Biochemist: The target is coenzyme PQQ synthesis protein D from Methylacidimicrobium: MDIAKRERLERAGEAVSTEIDGAIVILQTEDGIYYQLDGVGRRIWELLEEPASLEALVSALVAEFEVDKNRCLADTEALLGELLERRLVRRVGDFR

The starting nanobody, numbered sequentially rather than by an antibody scheme, is: QVQLVESGGGLVQAEGSLRLSCLVSGDLSNALYIGWYRQAPGKQREFVARITPLGVRVYADSVRGRFTISKDNSKKTLYLQMGSLQPEDTAVYYCRLLDDSSYWGQGTQVTVSS

Folding the sequences together gives this model.
Amino acid sequence: MDIAKRERLERAGEAVSTEIDGAIVILQTEDGIYYQLDGVGRRIWELLEEPASLEALVSALVAEFEVDKNRCLADTEALLGELLERRLVRRVGDFR
Amino acid sequence: QVQLVESGGGLVQAEGSLRLSCLVSGDLSNALYIGWYRQAPGKQREFVARITPLGVRVYADSVRGRFTISKDNSKKTLYLQMGSLQPEDTAVYYCRLLDDSSYWGQGTQVTVSS
């Protein structure tokens, strides 16, 4: 799923997350799956507590982690695309 | 072109543990998603677990807290650590790259006795 670099995304209202042993766990009940996020993936979810764009997320991640910017952009876009598909993240202004 | 070889299956008693391995021939570092599926006799293949970019792990709810997926890029190997095994976990387990080939390898049989 393609995401414009400046398009703002936010956690979907039905996304339920909790912290267990230093990882964030997100249950997606509709599909019967759950996510376990730590490291960079965890940080992305934390940053989405407020709406953020792909560009802003990558900028924050490269400032906080020793990661290649182009690889971080590609990997972050892929993760956000999956979260959008699973309705754990939404584009700002979209209703459930 | 990537080849996947599963191993580590076997017979184990209920509440036991088993670790599956998937050796990947080719460049695993560019794989966005790799994971495990299983097929019990008479049932459709179902998702078990996958690891995604940035180390995010995804699991079917049916294996929550019992299975752990991991990978070792230096060994080009994907692992599935299975604990607290139950008879309903009996299946052929397959390793797969998502959005790659539709072919499934031979798989590795896991049989959990009560």
């Amino acid at each position: 799923m393609d995401i414009a670099k400046r398009e703002r995304l936010e956690r979907a209202g039905e996304a339920v997350s909790t912290e267990i042993d230093g990882a964030i766990v997100i249950l997606q009940t509709e599909d019967g799956i759950y996510y376990q996020l730590d490291g960079v993936g965890r940080r992305i979810w934390e940053l989405l507590e407020e709406p953020a764009s792909l560009e802003a997320l990558v900028s924050a991640l490269v400032a906080e982690f020793e990661v290649d910017k182009n690889r971080c952009l590609a990997d972050t876009e892929a993760l956000l695309g999956e979260l959008l598909e699973r309705r754990l993240v939404r584009r700002v202004g979209d209703f459930r | 072109q990537v080849q996947l070889v599963e191993s580590g299956g076997g017979l184990v008693q209920a509440e036991g543990s088993l670790r599956l391995s998937c050796l990947v021939s080719g460049d695993l570092s560019n794989a966005l998603y790799i994971g495990w599926y299983r097929q019990a006799p008479g049932k459709q293949r179902e998702f078990v677990a996958r690891i995604t970019p940035l180390g995010v792990r995804v699991y079917a709810d049916s294996v929550r807290g019992r299975f752990t997926i991991s990978k070792d890029n230096s060994k080009k190997t994907l692992y599935l650590q299975m604990g607290s095994l139950q008879p309903e976990d009996t299946a052929v387990y397959y390793c797969r790259l998502l959005d790659d080939s539709s072919y499934w390898g031979q798989g590795t049989q896991v049989t959990v006795s009560s």

Structural biologist: Every structure and outcome we discuss is a computed prediction, not a measurement.

Biochemist: Is binding impaired by Asp99Ser in the binder?

Structural biologist: Yes, it's predicted to be badly impaired. Asp99, in CDR3, has no steady contact with the target, yet with serine the binder can't be placed reliably. The contacts don't explain the loss, and the starting design remains the parent.

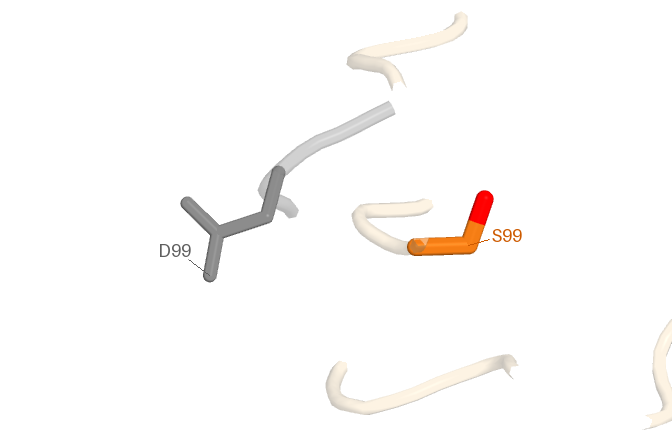
Asp99Ser is overlaid on the parent's pose, old side chain gray and new orange, with no target residue near enough to appear in blue. Dashes in these pictures mark polar contacts in a single prediction; only those that persist from model to model count as bonds in the text.

Biochemist: If Tyr59Ser went into the binder, would the complex be more or less stable?

Structural biologist: Much less stable in the model, so it's dropped. Tyr59, in CDR2, pairs backbones with the target's Tyr34 and packs against it. With serine, no convincing binding mode emerges, which suggests that the side-chain packing matters.

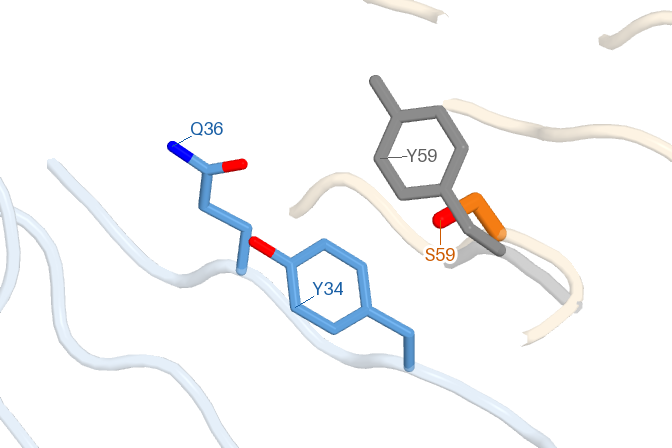
Tyr59Ser is shown with the target's Tyr34 and Gln36.

Biochemist: Would you call Tyr33Trp a stronger or weaker binder?

Structural biologist: Neither; predicted binding is comparable, and the parent stays. In CDR1, Tyr33 hydrogen-bonds to the backbone of the target's Ala78. Tryptophan instead rests against the target's Glu82, apparently an even trade.

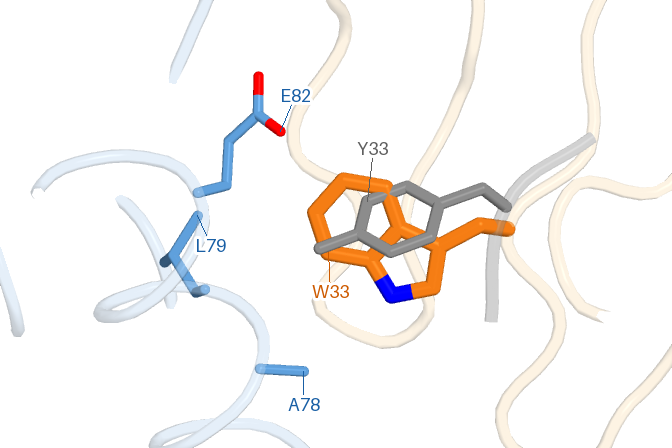
Tyr33Trp appears beside the target's Ala78, Leu79 and Glu82.

Biochemist: Does Tyr33Phe impair binding?

Structural biologist: Yes, severely, by prediction, so it isn't kept. Phenylalanine retains the ring but lacks the hydroxyl that can bond to the target's Ala78, and the binder's placement becomes uncertain. A ring with no polar group may be unwelcome here.

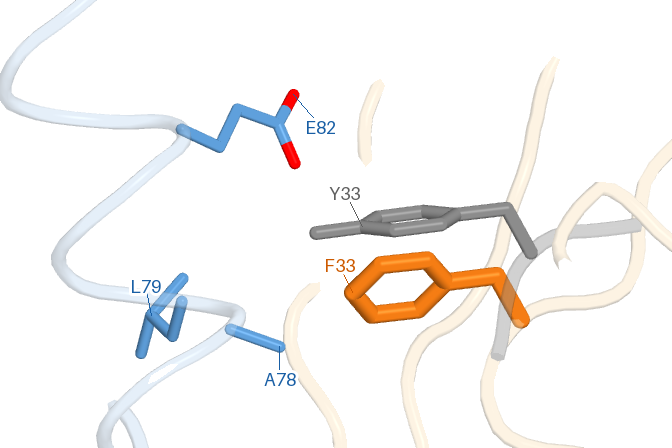
Tyr33Phe is shown with the target's Ala78, Leu79 and Glu82.

Biochemist: Would Arg50Trp make the complex more or less stable?

Structural biologist: Far less stable, as modelled, so arginine stays. This CDR2 residue forms a salt bridge with the target's Glu82, despite lying near the target's positive Arg86. Tryptophan yields no dependable pose, perhaps because a rigid, uncharged ring is a poor partner for glutamate.

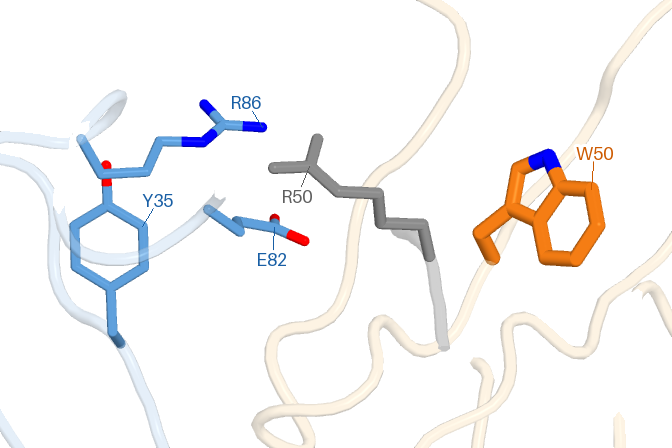
Arg50Trp is drawn with the target's Tyr35, Glu82 and Arg86.

Biochemist: With Tyr33Ser, is the binder stronger or weaker?

Structural biologist: It's predicted to be much stronger, and becomes the parent. The hydrogen bond to the target's Ala78 goes, and serine makes no lasting contact in its place. A small polar residue may let the rest of the interface settle, although size alone can't explain why tryptophan is tolerated and phenylalanine isn't.

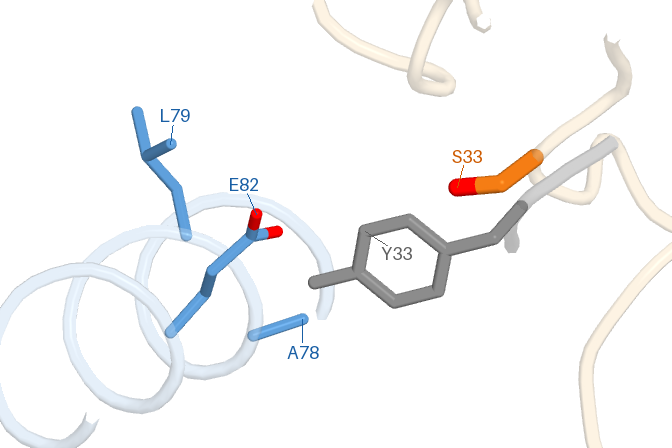
Tyr33Ser appears with the target's Ala78, Leu79 and Glu82.

Biochemist: On that parent, is binding impaired by Gly55Asp?

Structural biologist: Not at all; predicted binding is enhanced, and the change carries forward. Gly55, in CDR2, only grazes the target's Gln36 and Asp38. Aspartate packs against that Asp38, a loop residue, and hydrogen-bonds to it backbone to backbone. Both are acidic, so I'd infer a better backbone fit rather than charge attraction.

Elsewhere, the binder's Ser29 gains a backbone hydrogen bond to the target's Arg71, and its Pro53 gains packing with the target's Asp75, while its Gly65 loses a bond to the target's Tyr34.

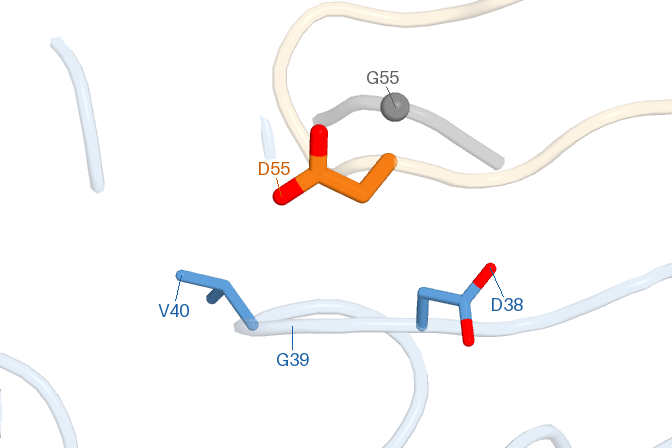
Gly55Asp is shown beside the target's Asp38, Gly39 and Val40.

Biochemist: If Pro53Gln went in, would the complex be more or less stable?

Structural biologist: About equally stable in the prediction, so proline stays. This CDR2 proline lies against the target's helix at Asp75, and glutamine reaches Ala78 there too. The binder's Ser29 loses its bond to the target's Arg71, possibly offsetting the extra packing.

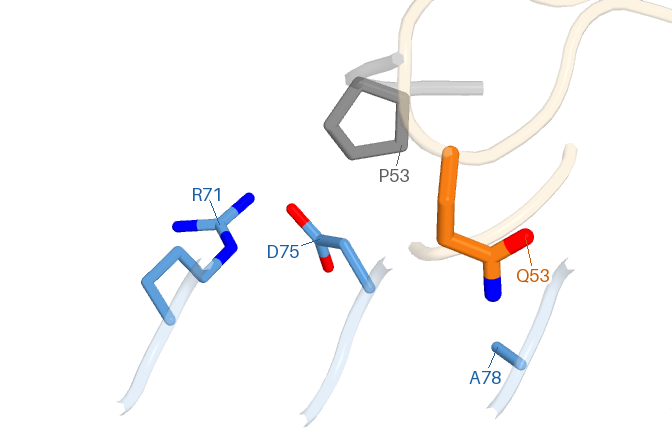
Pro53Gln is drawn with the target's Arg71, Asp75 and Ala78.

Biochemist: Would Arg57Tyr give a stronger or weaker binder?

Structural biologist: Stronger, as computed, and it's the new parent. Both residues pair this part of the CDR2 backbone with the target's Gln36. Tyrosine gives up the salt bridge to the target's Asp38, and the binder's Ser29 loses its bond to the target's Arg71. Those interactions seem dispensable, but no new contact accounts for the gain.

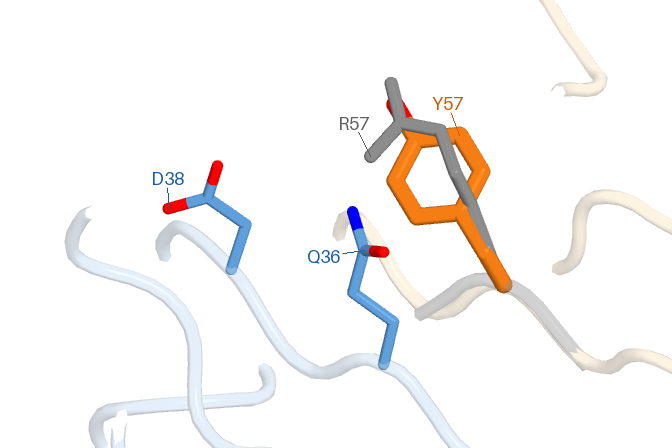
Arg57Tyr appears beside the target's Gln36 and Asp38.

Biochemist: Is binding impaired by Tyr59Leu?

Structural biologist: No, it's predicted to be preserved, though the parent keeps tyrosine. Leucine maintains both the backbone hydrogen bond and the packing with the target's Tyr34. A sizeable hydrophobic side chain seems sufficient, even without a ring.

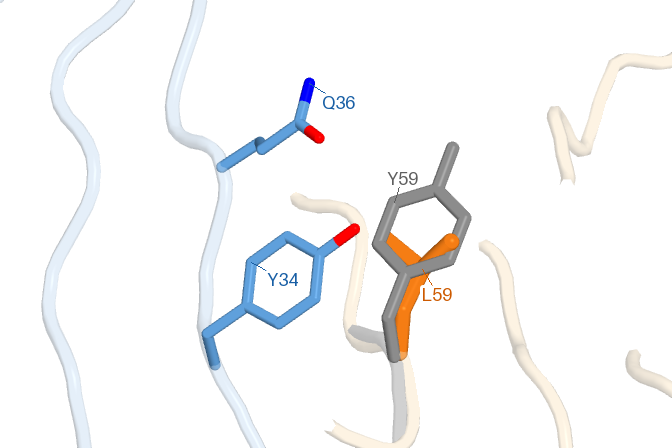
Tyr59Leu is shown with the target's Tyr34 and Gln36.

Biochemist: Would the complex be more or less stable with Tyr59Arg?

Structural biologist: Much less stable, the model says, so it's discarded. Arginine keeps the backbone bond and packing, and adds hydrogen bonds to the target's Tyr34 and Gln36. Drawing a charged group partly out of water may cost more than those bonds repay.

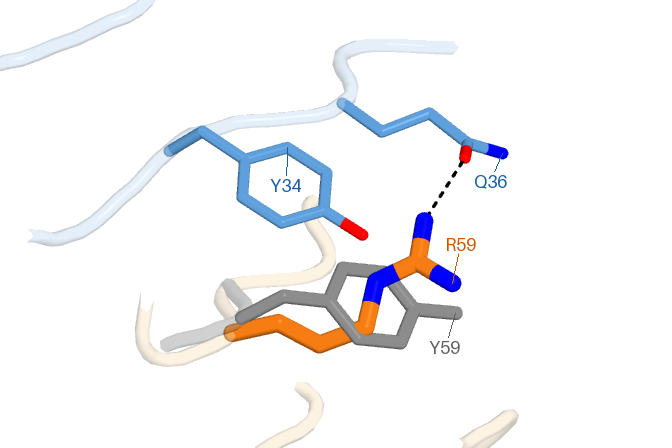
Tyr59Arg is drawn with the target's Tyr34 and Gln36.

Biochemist: If Val56His were made, would you call the binder stronger or weaker?

Structural biologist: Far weaker, by prediction, so valine stays. Val56, in CDR2, nestles against the target's Leu37 and Leu79, where a strand meets a helix. With histidine, the model finds no reliable arrangement. The larger, more polar ring probably fits poorly against those leucines.

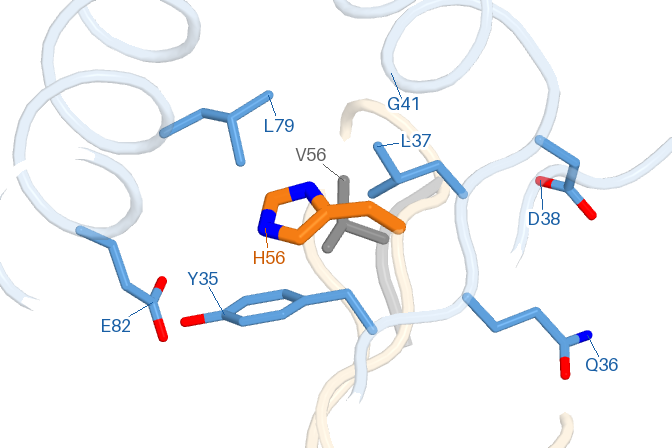
Val56His appears among target residues including Tyr35, Leu37, Leu79 and Glu82.

Biochemist: Does Tyr57Thr impair binding?

Structural biologist: Yes, the predicted loss is large, and tyrosine is retained. Threonine keeps the backbone pairing with the target's Gln36 and adds a hydrogen bond to that residue's backbone. The contacts leave this round unexplained.

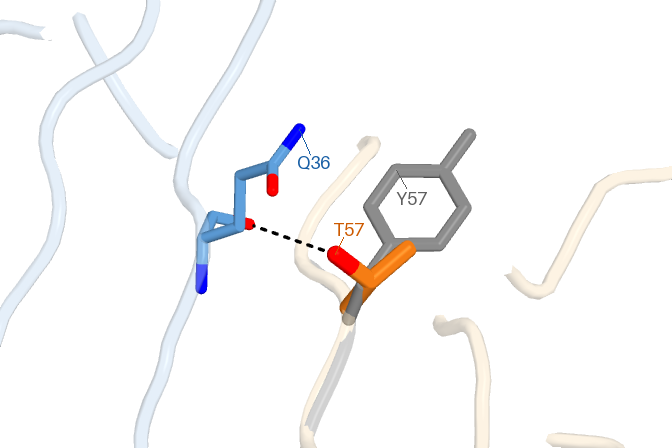
Tyr57Thr is shown beside the target's Gln36.

Biochemist: Would Tyr59Gln leave the complex more or less stable?

Structural biologist: Less stable, as modelled, so the parent stands. Glutamine preserves the backbone bond and packing with the target's Tyr34 and makes a further hydrogen bond to it. Alongside serine, leucine and arginine, this suggests that hydrophobic surface is worth more here than extra polar contacts.

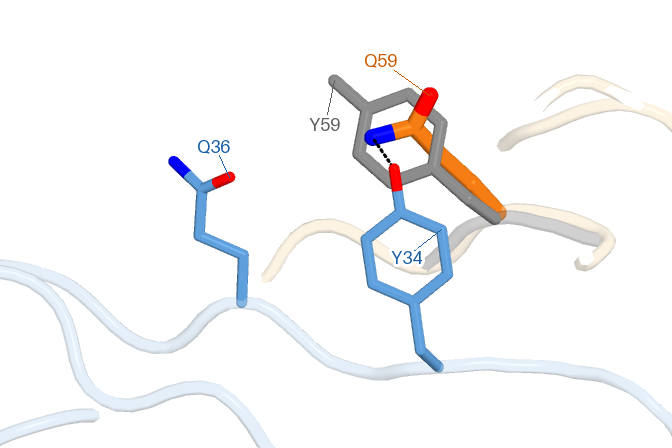
Tyr59Gln appears with the target's Tyr34 and Gln36.

Biochemist: Is the binder stronger or weaker with Arg50Tyr?

Structural biologist: It's expected to be weaker, so arginine remains. The salt bridge to the target's Glu82 becomes a hydrogen bond, and the binder's Phe47 and Val58 both lose their packing against the target's Ile33. Arginine may help hold the orientation that supports those contacts.

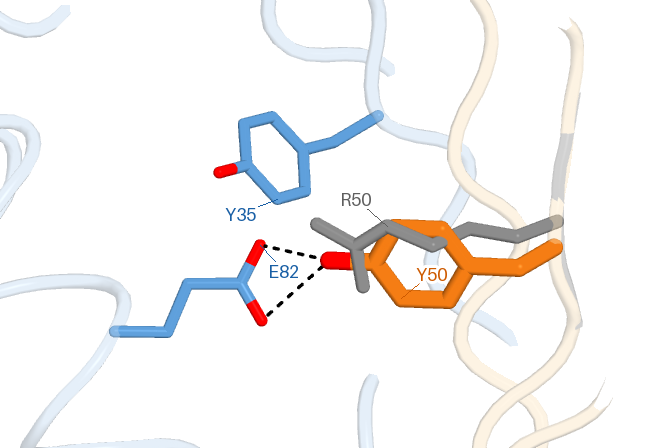
Arg50Tyr is drawn with the target's Tyr35 and Glu82.

Biochemist: Is binding impaired by Ala31Val?

Structural biologist: No, predicted binding is about the same, and the change isn't adopted. At this CDR1 position, either residue merely brushes the target's Arg71. The binder's Ser29 regains its backbone bond to that arginine, with no evident benefit.

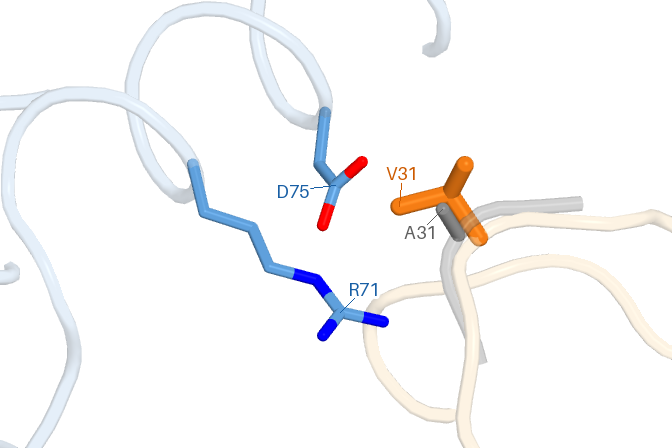
Ala31Val is shown with the target's Arg71 and Asp75.

Biochemist: Which design comes out best overall?

Structural biologist: The one carrying Tyr33Ser, Gly55Asp and Arg57Tyr. It's predicted to bind far better than the starting nanobody, with a confidently modelled interface. Its sequence is: QVQLVESGGGLVQAEGSLRLSCLVSGDLSNALSIGWYRQAPGKQREFVARITPLDVYVYADSVRGRFTISKDNSKKTLYLQMGSLQPEDTAVYYCRLLDDSSYWGQGTQVTVSS

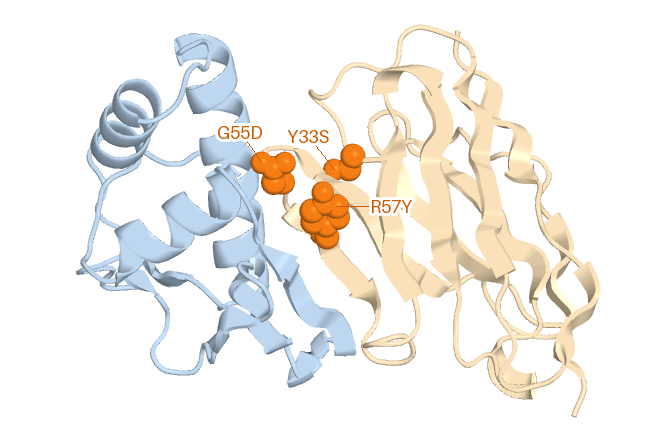
The whole final complex shows the target in pale blue and the binder in pale orange, with side chains that differ from the start as orange spheres.

Biochemist: So what does this target want from a binder?

Structural biologist: The predictions favor backbone pairing along the target's strand and adjoining loop, mostly through CDR2. The binder's Asp55, Tyr57, Tyr59 and framework Asp61 pair with the target's Asp38, Gln36, Tyr34 and Gly32, respectively. Hydrophobic packing accompanies that pairing: the binder's Leu54 and Val56 cover the target's Leu37, Val40 and Leu79, while its Phe47 and Val58 meet the target's Ile33.

On the binder, they favor a compact hydrophobic residue at 56, tyrosine or leucine at 59, and arginine at 50 for the salt bridge. They also prefer small, polar serine at 33, aspartate over glycine at 55, and tyrosine over arginine or threonine at 57.

They disfavor aromatics at 50, histidine at 56, phenylalanine at 33, and serine, glutamine or arginine at 59, even where hydrogen bonds are added. They also favor keeping the binder's Asp99, so a residue without a steady target contact isn't necessarily free to change.